# A nanobody at the surface of clostridial HPr

The target was HPr from Clostridia, a small phosphocarrier protein of the bacterial sugar phosphotransferase system.

Target sequence: MVTKEATVKSSTGLHARPATLLVKKASSFKSDVSLEYNGKKANIKSLIGVLSLGVTSNAVVKVTASGDDETLAAEEVAKLIESITE

Starting nanobody: QVQLQESGGGLVQAGGSLRLSCAASEHLSSFNILGWFRQAPGKEREFVAAIRYIGGSTYYADSVKGRFTISRDNAKRTQYLQMSSLKPEDTAVYYCAALRRRRTGGGYEEIIYWGQGTQVTVSS

Backbone model:
Amino acid sequence: MVTKEATVKSSTGLHARPATLLVKKASSFKSDVSLEYNGKKANIKSLIGVLSLGVTSNAVVKVTASGDDETLAAEEVAKLIESITE
Amino acid sequence: QVQLQESGGGLVQAGGSLRLSCAASEHLSSFNILGWFRQAPGKEREFVAAIRYIGGSTYYADSVKGRFTISRDNAKRTQYLQMSSLKPEDTAVYYCAALRRRRTGGGYEEIIYWGQGTQVTVSS
Repeated sequence: MVTKEATVKSSTGLHARPATLLVKKASSFKSDVSLEYNGKKANIKSLIGVLSLGVTSNAVVKVTASGDDETLAAEEVAKLIESITE
Repeated sequence: QVQLQESGGGLVQAGGSLRLSCAASEHLSSFNILGWFRQAPGKEREFVAAIRYIGGSTYYADSVKGRFTISRDNAKRTQYLQMSSLKPEDTAVYYCAALRRRRTGGGYEEIIYWGQGTQVTVSS
């Protein structure tokens, strides 16, 4: 199990388009991948789950991955979160 | 037992409007987020719109943004999808959804409830 923190750089937070990109990236890994914000946790492979968190711009979130590719999954998802500016 | 019932689907001409309704068997406050998905024949189910219960933030797929509006009426335990400027590519079975998230002891539970779907057909 690997956990990484990420800061949301998107000016609109994790709304529908950023959330869709995250779901697609997380789905490319075999590991289970979750996102935590304000004590609430969602499966990143679930779009409605990610949107339910209400992640805002400049929020700090935790990415947790568990599985065969957990280190790569956590790193790549956290990196994507910080790279989305839109 | 959570039950979701869609209504309001049907046949409409391009450029027309429809309002879909989804009645829930319990208060909407028991859900963290409500939403709509759709599935066209031979395609995967895709996201359409969602509304968070707390705060009322709304989210839309790019393909429907500006044309569709999600809303809710807590007294009627019903969420709505107002669809305007409809296009033939909006033709699909529309499913309402509700997500409940619960924190348990040292654990966490996420449950998604789905309706049975309502057909929307947009003719050219």

The site centred on a helical patch of HPr bearing Leu47, Ile48, Leu51 and Ser52, flanked by His15 and Ala16 on one side and a strand carrying Lys41 on the other. Numbering runs sequentially along each chain, not by an antibody scheme. All structures and binding outcomes here were computed, and none came from an assay. Each candidate was made from the baseline, the best design so far, and compared with it.

## CDR3 and the central helix

The I33T/E110S candidate was predicted to bind far more weakly than the baseline. The binder's Ile33, in CDR1, had rested against HPr's Ile48, Leu51 and Ser52, while its Glu110, in CDR3, had only grazed Ala42, Asn43, Ser46 and Gly49. No reliable pose emerged. Threonine offers less nonpolar surface and serine drops a charge, so either could have been responsible.

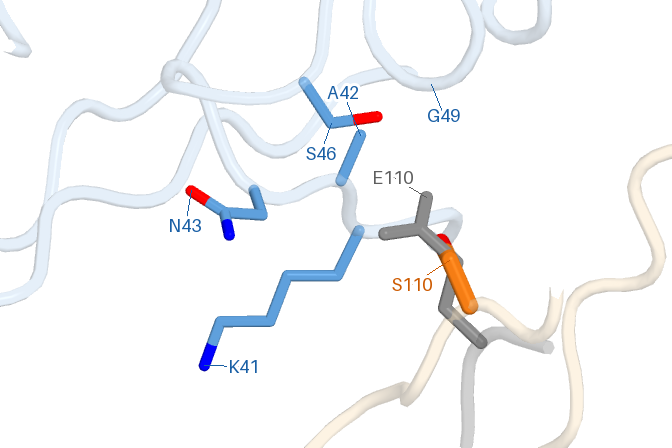
E110S overlaid on the baseline pose near HPr's Ala42, Asn43 and Ser46, with the old side chain gray, the new one orange and target residues blue. Each close-up shows one of several predicted models, with close polar atoms joined by dashes; some don't hold up in repeat predictions, and the text doesn't count them.

Against the baseline, E110D alone likely lost on binding by a wide margin, and it could not be placed with confidence. Aspartate keeps the charge but is one carbon shorter. Glutamate's reach may have mattered, although its faint contacts hardly explained so large a drop.

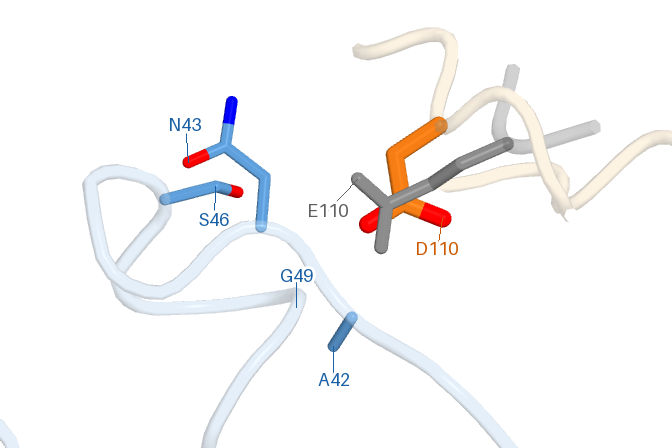
E110D beside HPr's Ala42, Asn43, Ser46 and Gly49.

The predicted affinity of I33L/Y108L came out far behind. The binder's Ile33 had met the central helix, and its Tyr108 had lain against HPr's Lys41. With leucine at both positions, the pose became uncertain. The altered branching at 33 and the missing ring at 108 were both plausible causes.

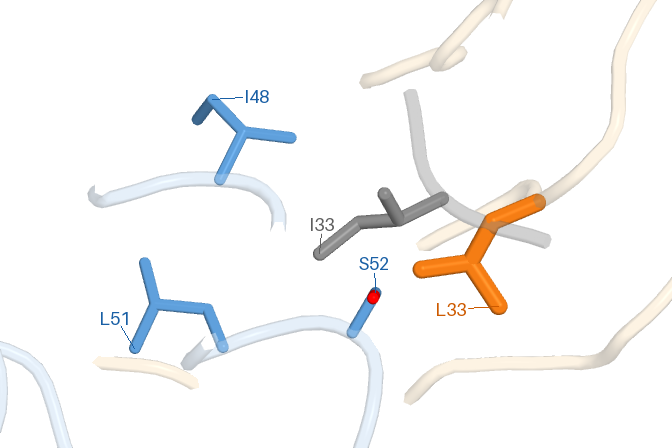
I33L beside HPr's Ile48, Leu51 and Ser52.

With Y108W, modelled binding went up, and this candidate became the baseline. Tryptophan leaned on HPr's Lys41, just as tyrosine had. Since the partner was unchanged, the gain may have come from a broader ring covering more of the lysine's hydrocarbon stem.

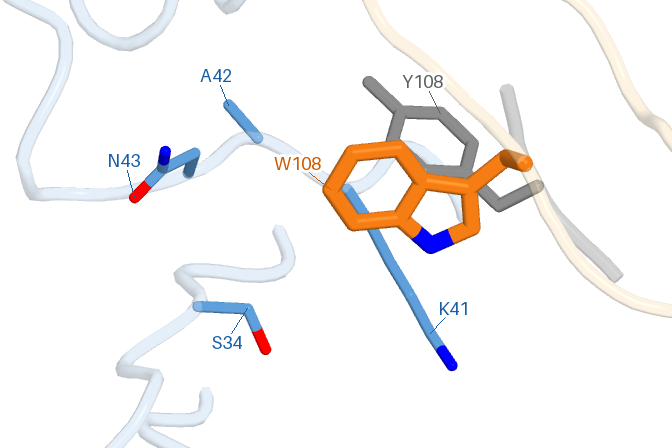
Y108W beside HPr's Ser34, Lys41, Ala42 and Asn43.

Introduced together, I33F/L99F/R101Y severely compromised the predicted affinity. The binder's Ile33 and Leu99 had both touched HPr's Ile48. Its Arg101 had hydrogen-bonded to Ser52 and to the backbone of Lys41 and Gly49. No convincing complex formed, perhaps because the rings crowded the helix or because tyrosine could not replace arginine's several hydrogen-bond donors.

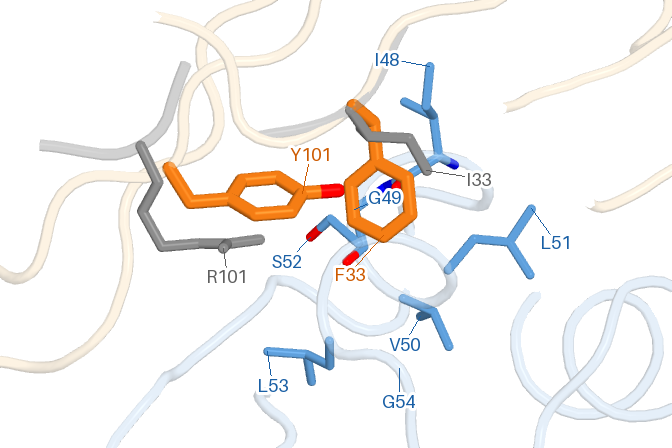
R101Y and I33F overlaid on the baseline pose near HPr's Ile48, Gly49, Leu51 and Ser52.

## CDR2 and the edges of the site

Y59F/R101Y fell far short of the baseline in predicted binding and lacked a dependable pose. The binder's Tyr59, in CDR2, had sat against HPr's His15 and Leu51. Phenylalanine kept that ring without its hydroxyl, while the second mutation again removed Arg101's bonding group. The recurrence cast suspicion on R101Y without isolating it.

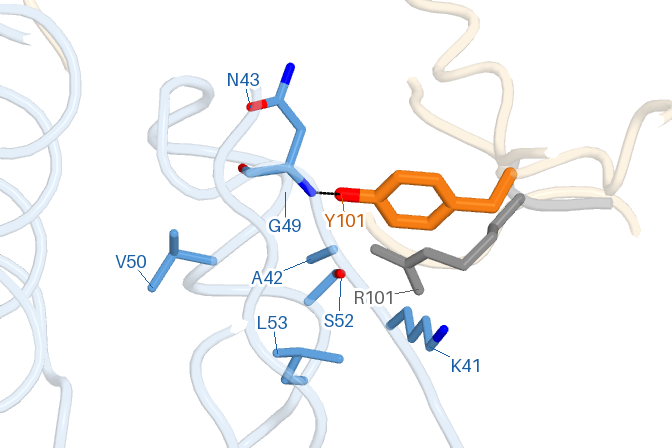
R101Y beside HPr's Lys41, Gly49 and Ser52.

S57R likely tied with the baseline on binding and was not kept. The binder's Ser57 had made no lasting contact, whereas arginine reached the backbone of HPr's Thr12 and Val55. Hydrogen bonds at an exposed edge may only repay the cost of displacing water and restraining a flexible side chain.

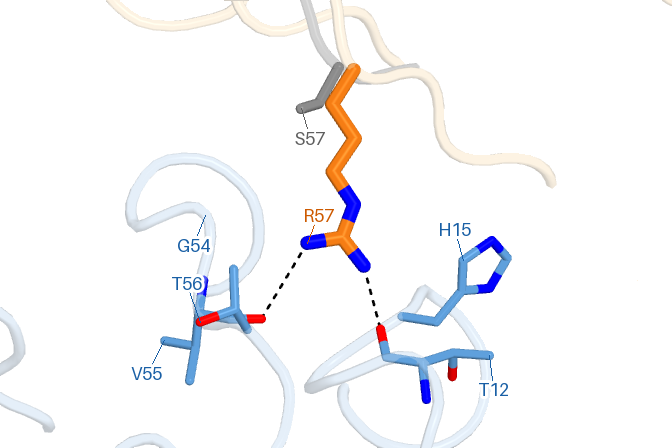
S57R beside HPr's Thr12, Gly54 and Val55.

The computed affinity of T104D came out far behind, with no trustworthy pose. The binder's Thr104 had no persistent contact with HPr, so the contacts did not explain this. A new negative charge might have disturbed the shape of the arginine-rich CDR3.

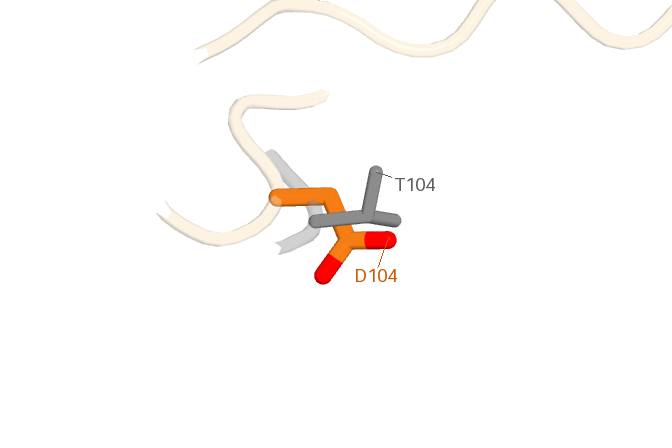
T104D overlaid on the baseline pose, with no HPr residue near enough to be drawn.

With R52Y/R101K/I112V, predicted binding dropped steeply. The binder's Arg52 had hydrogen-bonded to the backbone of HPr's Ser52 and lain against Gly54, Arg101 had tied the helix to the strand, and Ile112 had touched Ile48. The complex was left unresolved. Lysine preserves arginine's charge without its forked bonding geometry, but the two accompanying mutations prevented assigning blame.

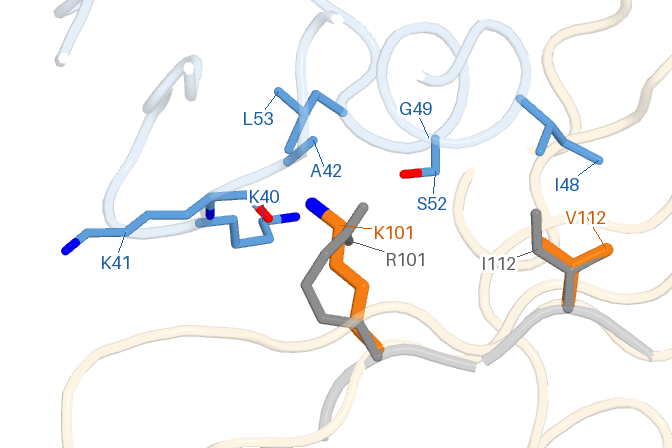
R101K and I112V overlaid on the baseline pose near HPr's Lys41, Ile48, Gly49 and Ser52.

On its own, Y59L greatly reduced the expected affinity and left no credible pose. The binder's tyrosine had spanned HPr's His15 and Leu51. Leucine is hydrophobic but shorter and not flat, suggesting that this spot needed the ring, and possibly its hydroxyl too.

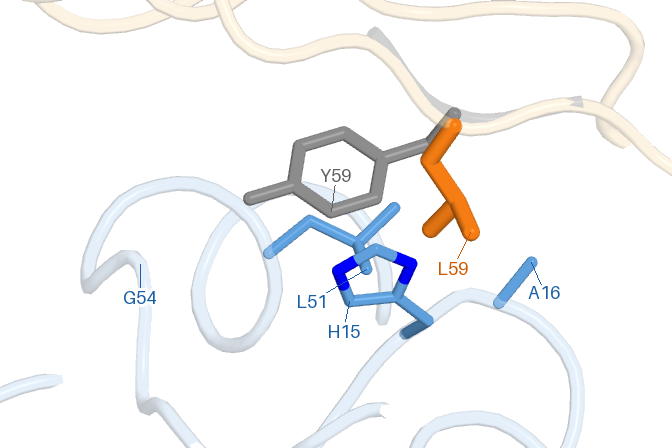
Y59L overlaid on the baseline pose near HPr's His15, Ala16 and Leu51.

## The contacts around HPr's Ile48

R52T/L99I/R101D badly underperformed the baseline in modelled binding, and its placement was doubtful. It removed both binder arginines that had bonded to HPr's Ser52 and reshaped the leucine beside Ile48. Aspartate cannot ordinarily donate hydrogen bonds to backbone carbonyls, which made it a plausible, though unproven, contributor.

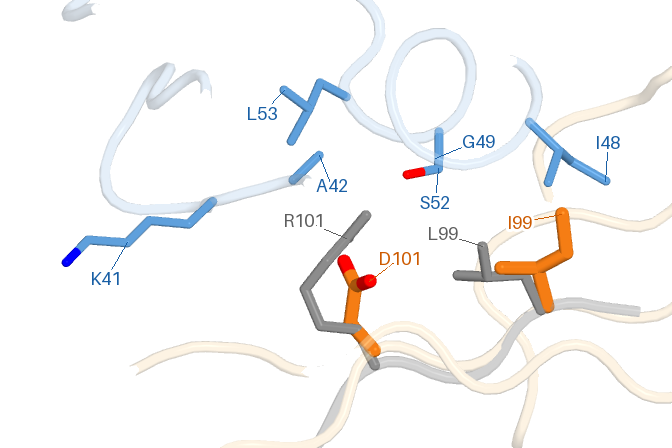
R101D and L99I overlaid on the baseline pose near HPr's Lys41, Ile48, Gly49 and Ser52.

I33V/Y59S/I112F likely lost heavily on binding and gave no settled pose. Valine trimmed the binder's contact residue on the central helix, serine removed the ring beside HPr's His15 and Leu51, and phenylalanine added bulk near Ile48. Given the Y59L result, the lost ring might have been enough.

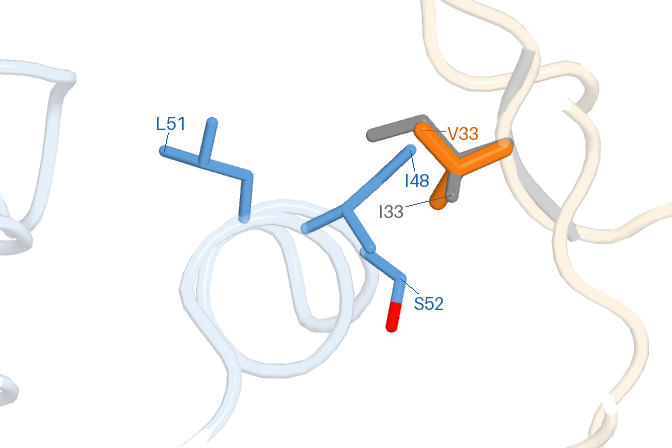
I33V overlaid on the baseline pose near HPr's Ile48, Leu51 and Ser52.

The predicted affinity of N32D/G107P/W108Y came out about even, so the baseline stayed. In the binder, Asp32 lost asparagine's faint touch on HPr's Ser52, and position 107 remained out of contact. The restored Tyr108 met Ser34, Lys41, Ala42 and Asn43 and hydrogen-bonded to the Asn43 backbone. Since tyrosine had earlier trailed tryptophan, the other mutations may have compensated, perhaps through proline reshaping the loop.

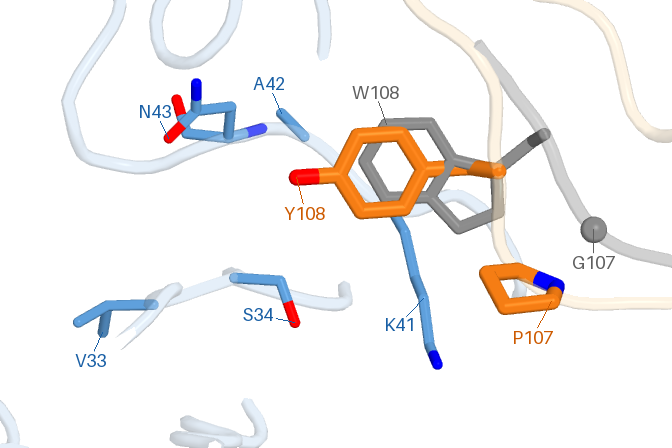
W108Y and G107P near HPr's Ser34, Lys41, Ala42 and Asn43.

With L99Y/G105S/G107P, computed binding rose, and all three mutations were carried forward. The binder's Leu99 had touched only HPr's Ile48, whereas tyrosine also covered Gly49 and Ser52. Positions 105 and 107 made no steady contact, but replacing glycines could have stiffened CDR3. The binder's Glu110 settled against Ala42 and Asn43, while its Arg101 gave up side-chain packing on Lys41 and the bond to Gly49. Wider coverage and a firmer loop were both possible explanations.

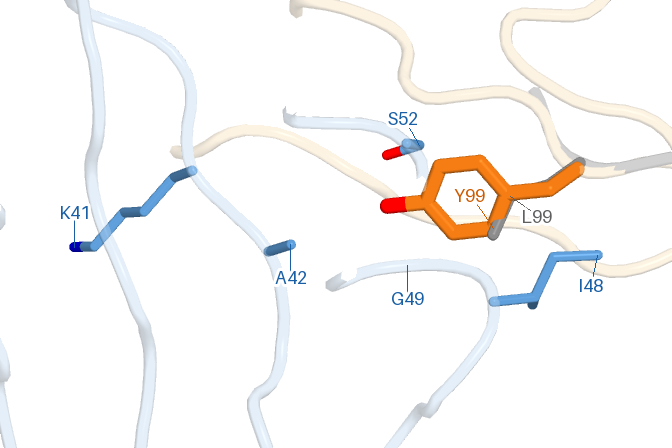
L99Y beside HPr's Ile48, Gly49 and Ser52.

## The rim of the site and the flanks of the helix

Introduced into this new baseline, S57R left the predicted affinity about the same and was again set aside. Where serine had been out of contact, arginine bonded to the backbone of HPr's Thr12, and the binder's Tyr59 gained a bond to the Leu51 backbone. Extra bonds at this edge once more brought no clear benefit.

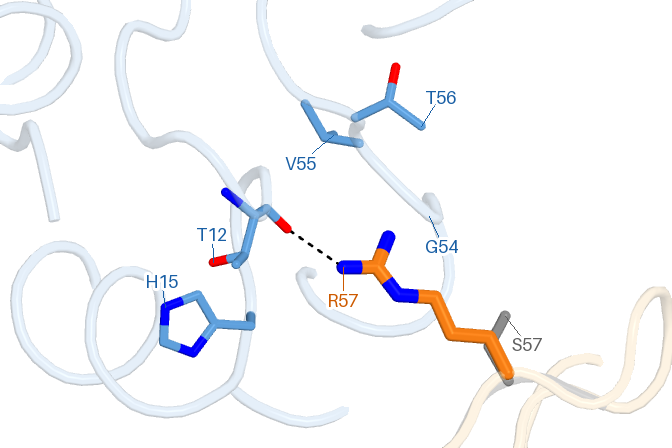
S57R near HPr's Thr12, His15 and Val55.

R52H/R101Q trailed the baseline badly in predicted binding and had no well-defined pose. The binder's Arg52 had held the backbone of HPr's Ser52, while Arg101 had lain along Lys40 and bonded to Ser52 and the Lys41 backbone. Histidine and glutamine can donate hydrogen bonds, but may have lacked the necessary reach or charge.

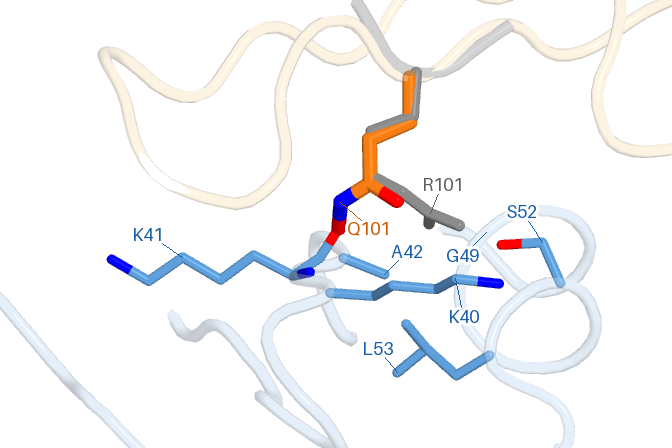
R101Q beside HPr's Lys40, Lys41 and Ser52.

I33T/Y59L likely lost on binding by a large margin, with no reliable complex. Both original binder residues had touched HPr's Leu51, and both replacements offered it less surface. Because Y59L had already been damaging alone, this said little about Thr33.

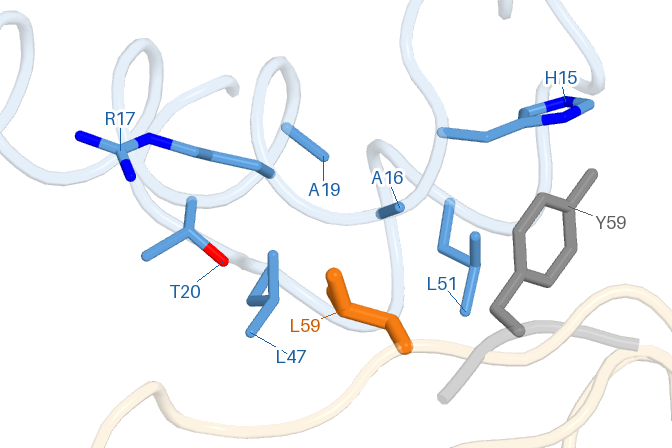
Y59L beside HPr's His15, Ala16 and Leu51.

The modelled affinity of N32D/I112T came out ahead, making it the baseline. The binder's Asp32 only brushed HPr's Ser52, as asparagine had. Thr112 kept just a trace of isoleucine's contact with Ile48, and the binder's Trp108 gained contact with Ala42. A smaller side chain may have let CDR3 settle differently, but the contacts did not clearly explain the gain, and neither mutation was tested alone.

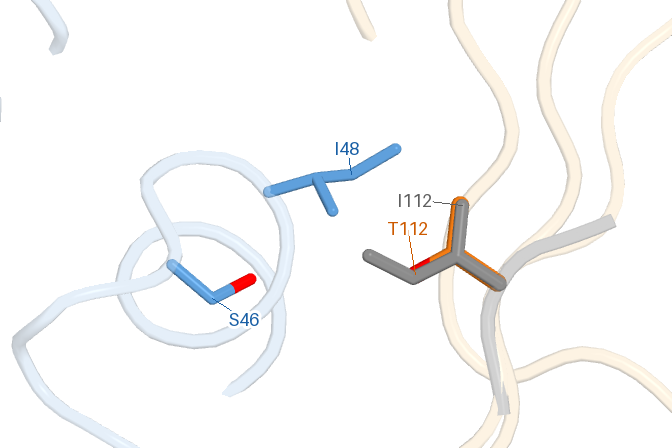
I112T beside HPr's Ser46 and Ile48.

## The whole interface

The best design overall carried N32D/L99Y/G105S/G107P/Y108W/I112T. It had a confidently modelled interface and was predicted to bind far better than the starting nanobody.

Final nanobody: QVQLQESGGGLVQAGGSLRLSCAASEHLSSFDILGWFRQAPGKEREFVAAIRYIGGSTYYADSVKGRFTISRDNAKRTQYLQMSSLKPEDTAVYYCAAYRRRRTSGPWEEITYWGQGTQVTVSS

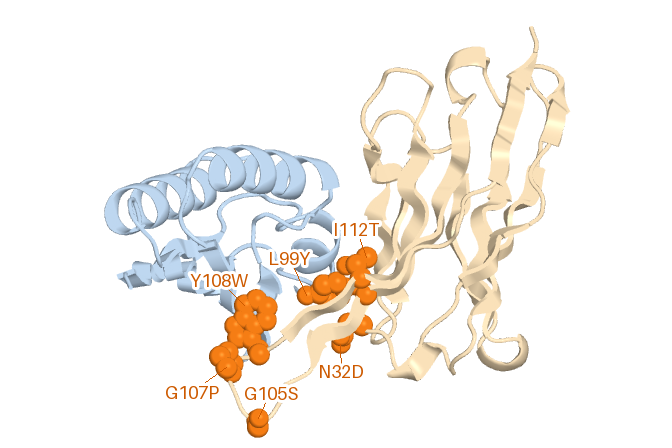
The final complex, with HPr pale blue, the nanobody pale orange and side chains that differ from the start as orange spheres.

The predictions favored nonpolar cover for HPr's helical patch. The binder's Ile33, Phe37 and Tyr99 surrounded Ile48, its Phe47 met Ala16, Leu47 and Leu51, and its Tyr59 spanned His15 and Leu51. Single mutations supported keeping tyrosine at 59. Ile33 was only replaced in combinations, all predicted to be much weaker, and the two framework phenylalanines were never varied.

Around that core, the models favored long polar side chains and a broad ring. The binder's Arg52 and Arg101 bonded to HPr's Ser52, with Arg101 also holding the Lys41 backbone. Every candidate lacking Arg101 fared far worse, though each carried other mutations, and Arg52 was never changed without it. The binder's Trp108 covered Lys41, Ala42 and Asn43, its Glu110 bonded to the Asn43 backbone, and its Asp62, never mutated, formed a salt bridge with HPr's Arg17.

The predictions argued against leucine at binder position 59 and aspartate at 104 or 110, and showed no clear reward for arginine at 57. They allowed a small polar residue at 112 and favored a CDR3 with Ser105 and Pro107, though only as parts of combined changes.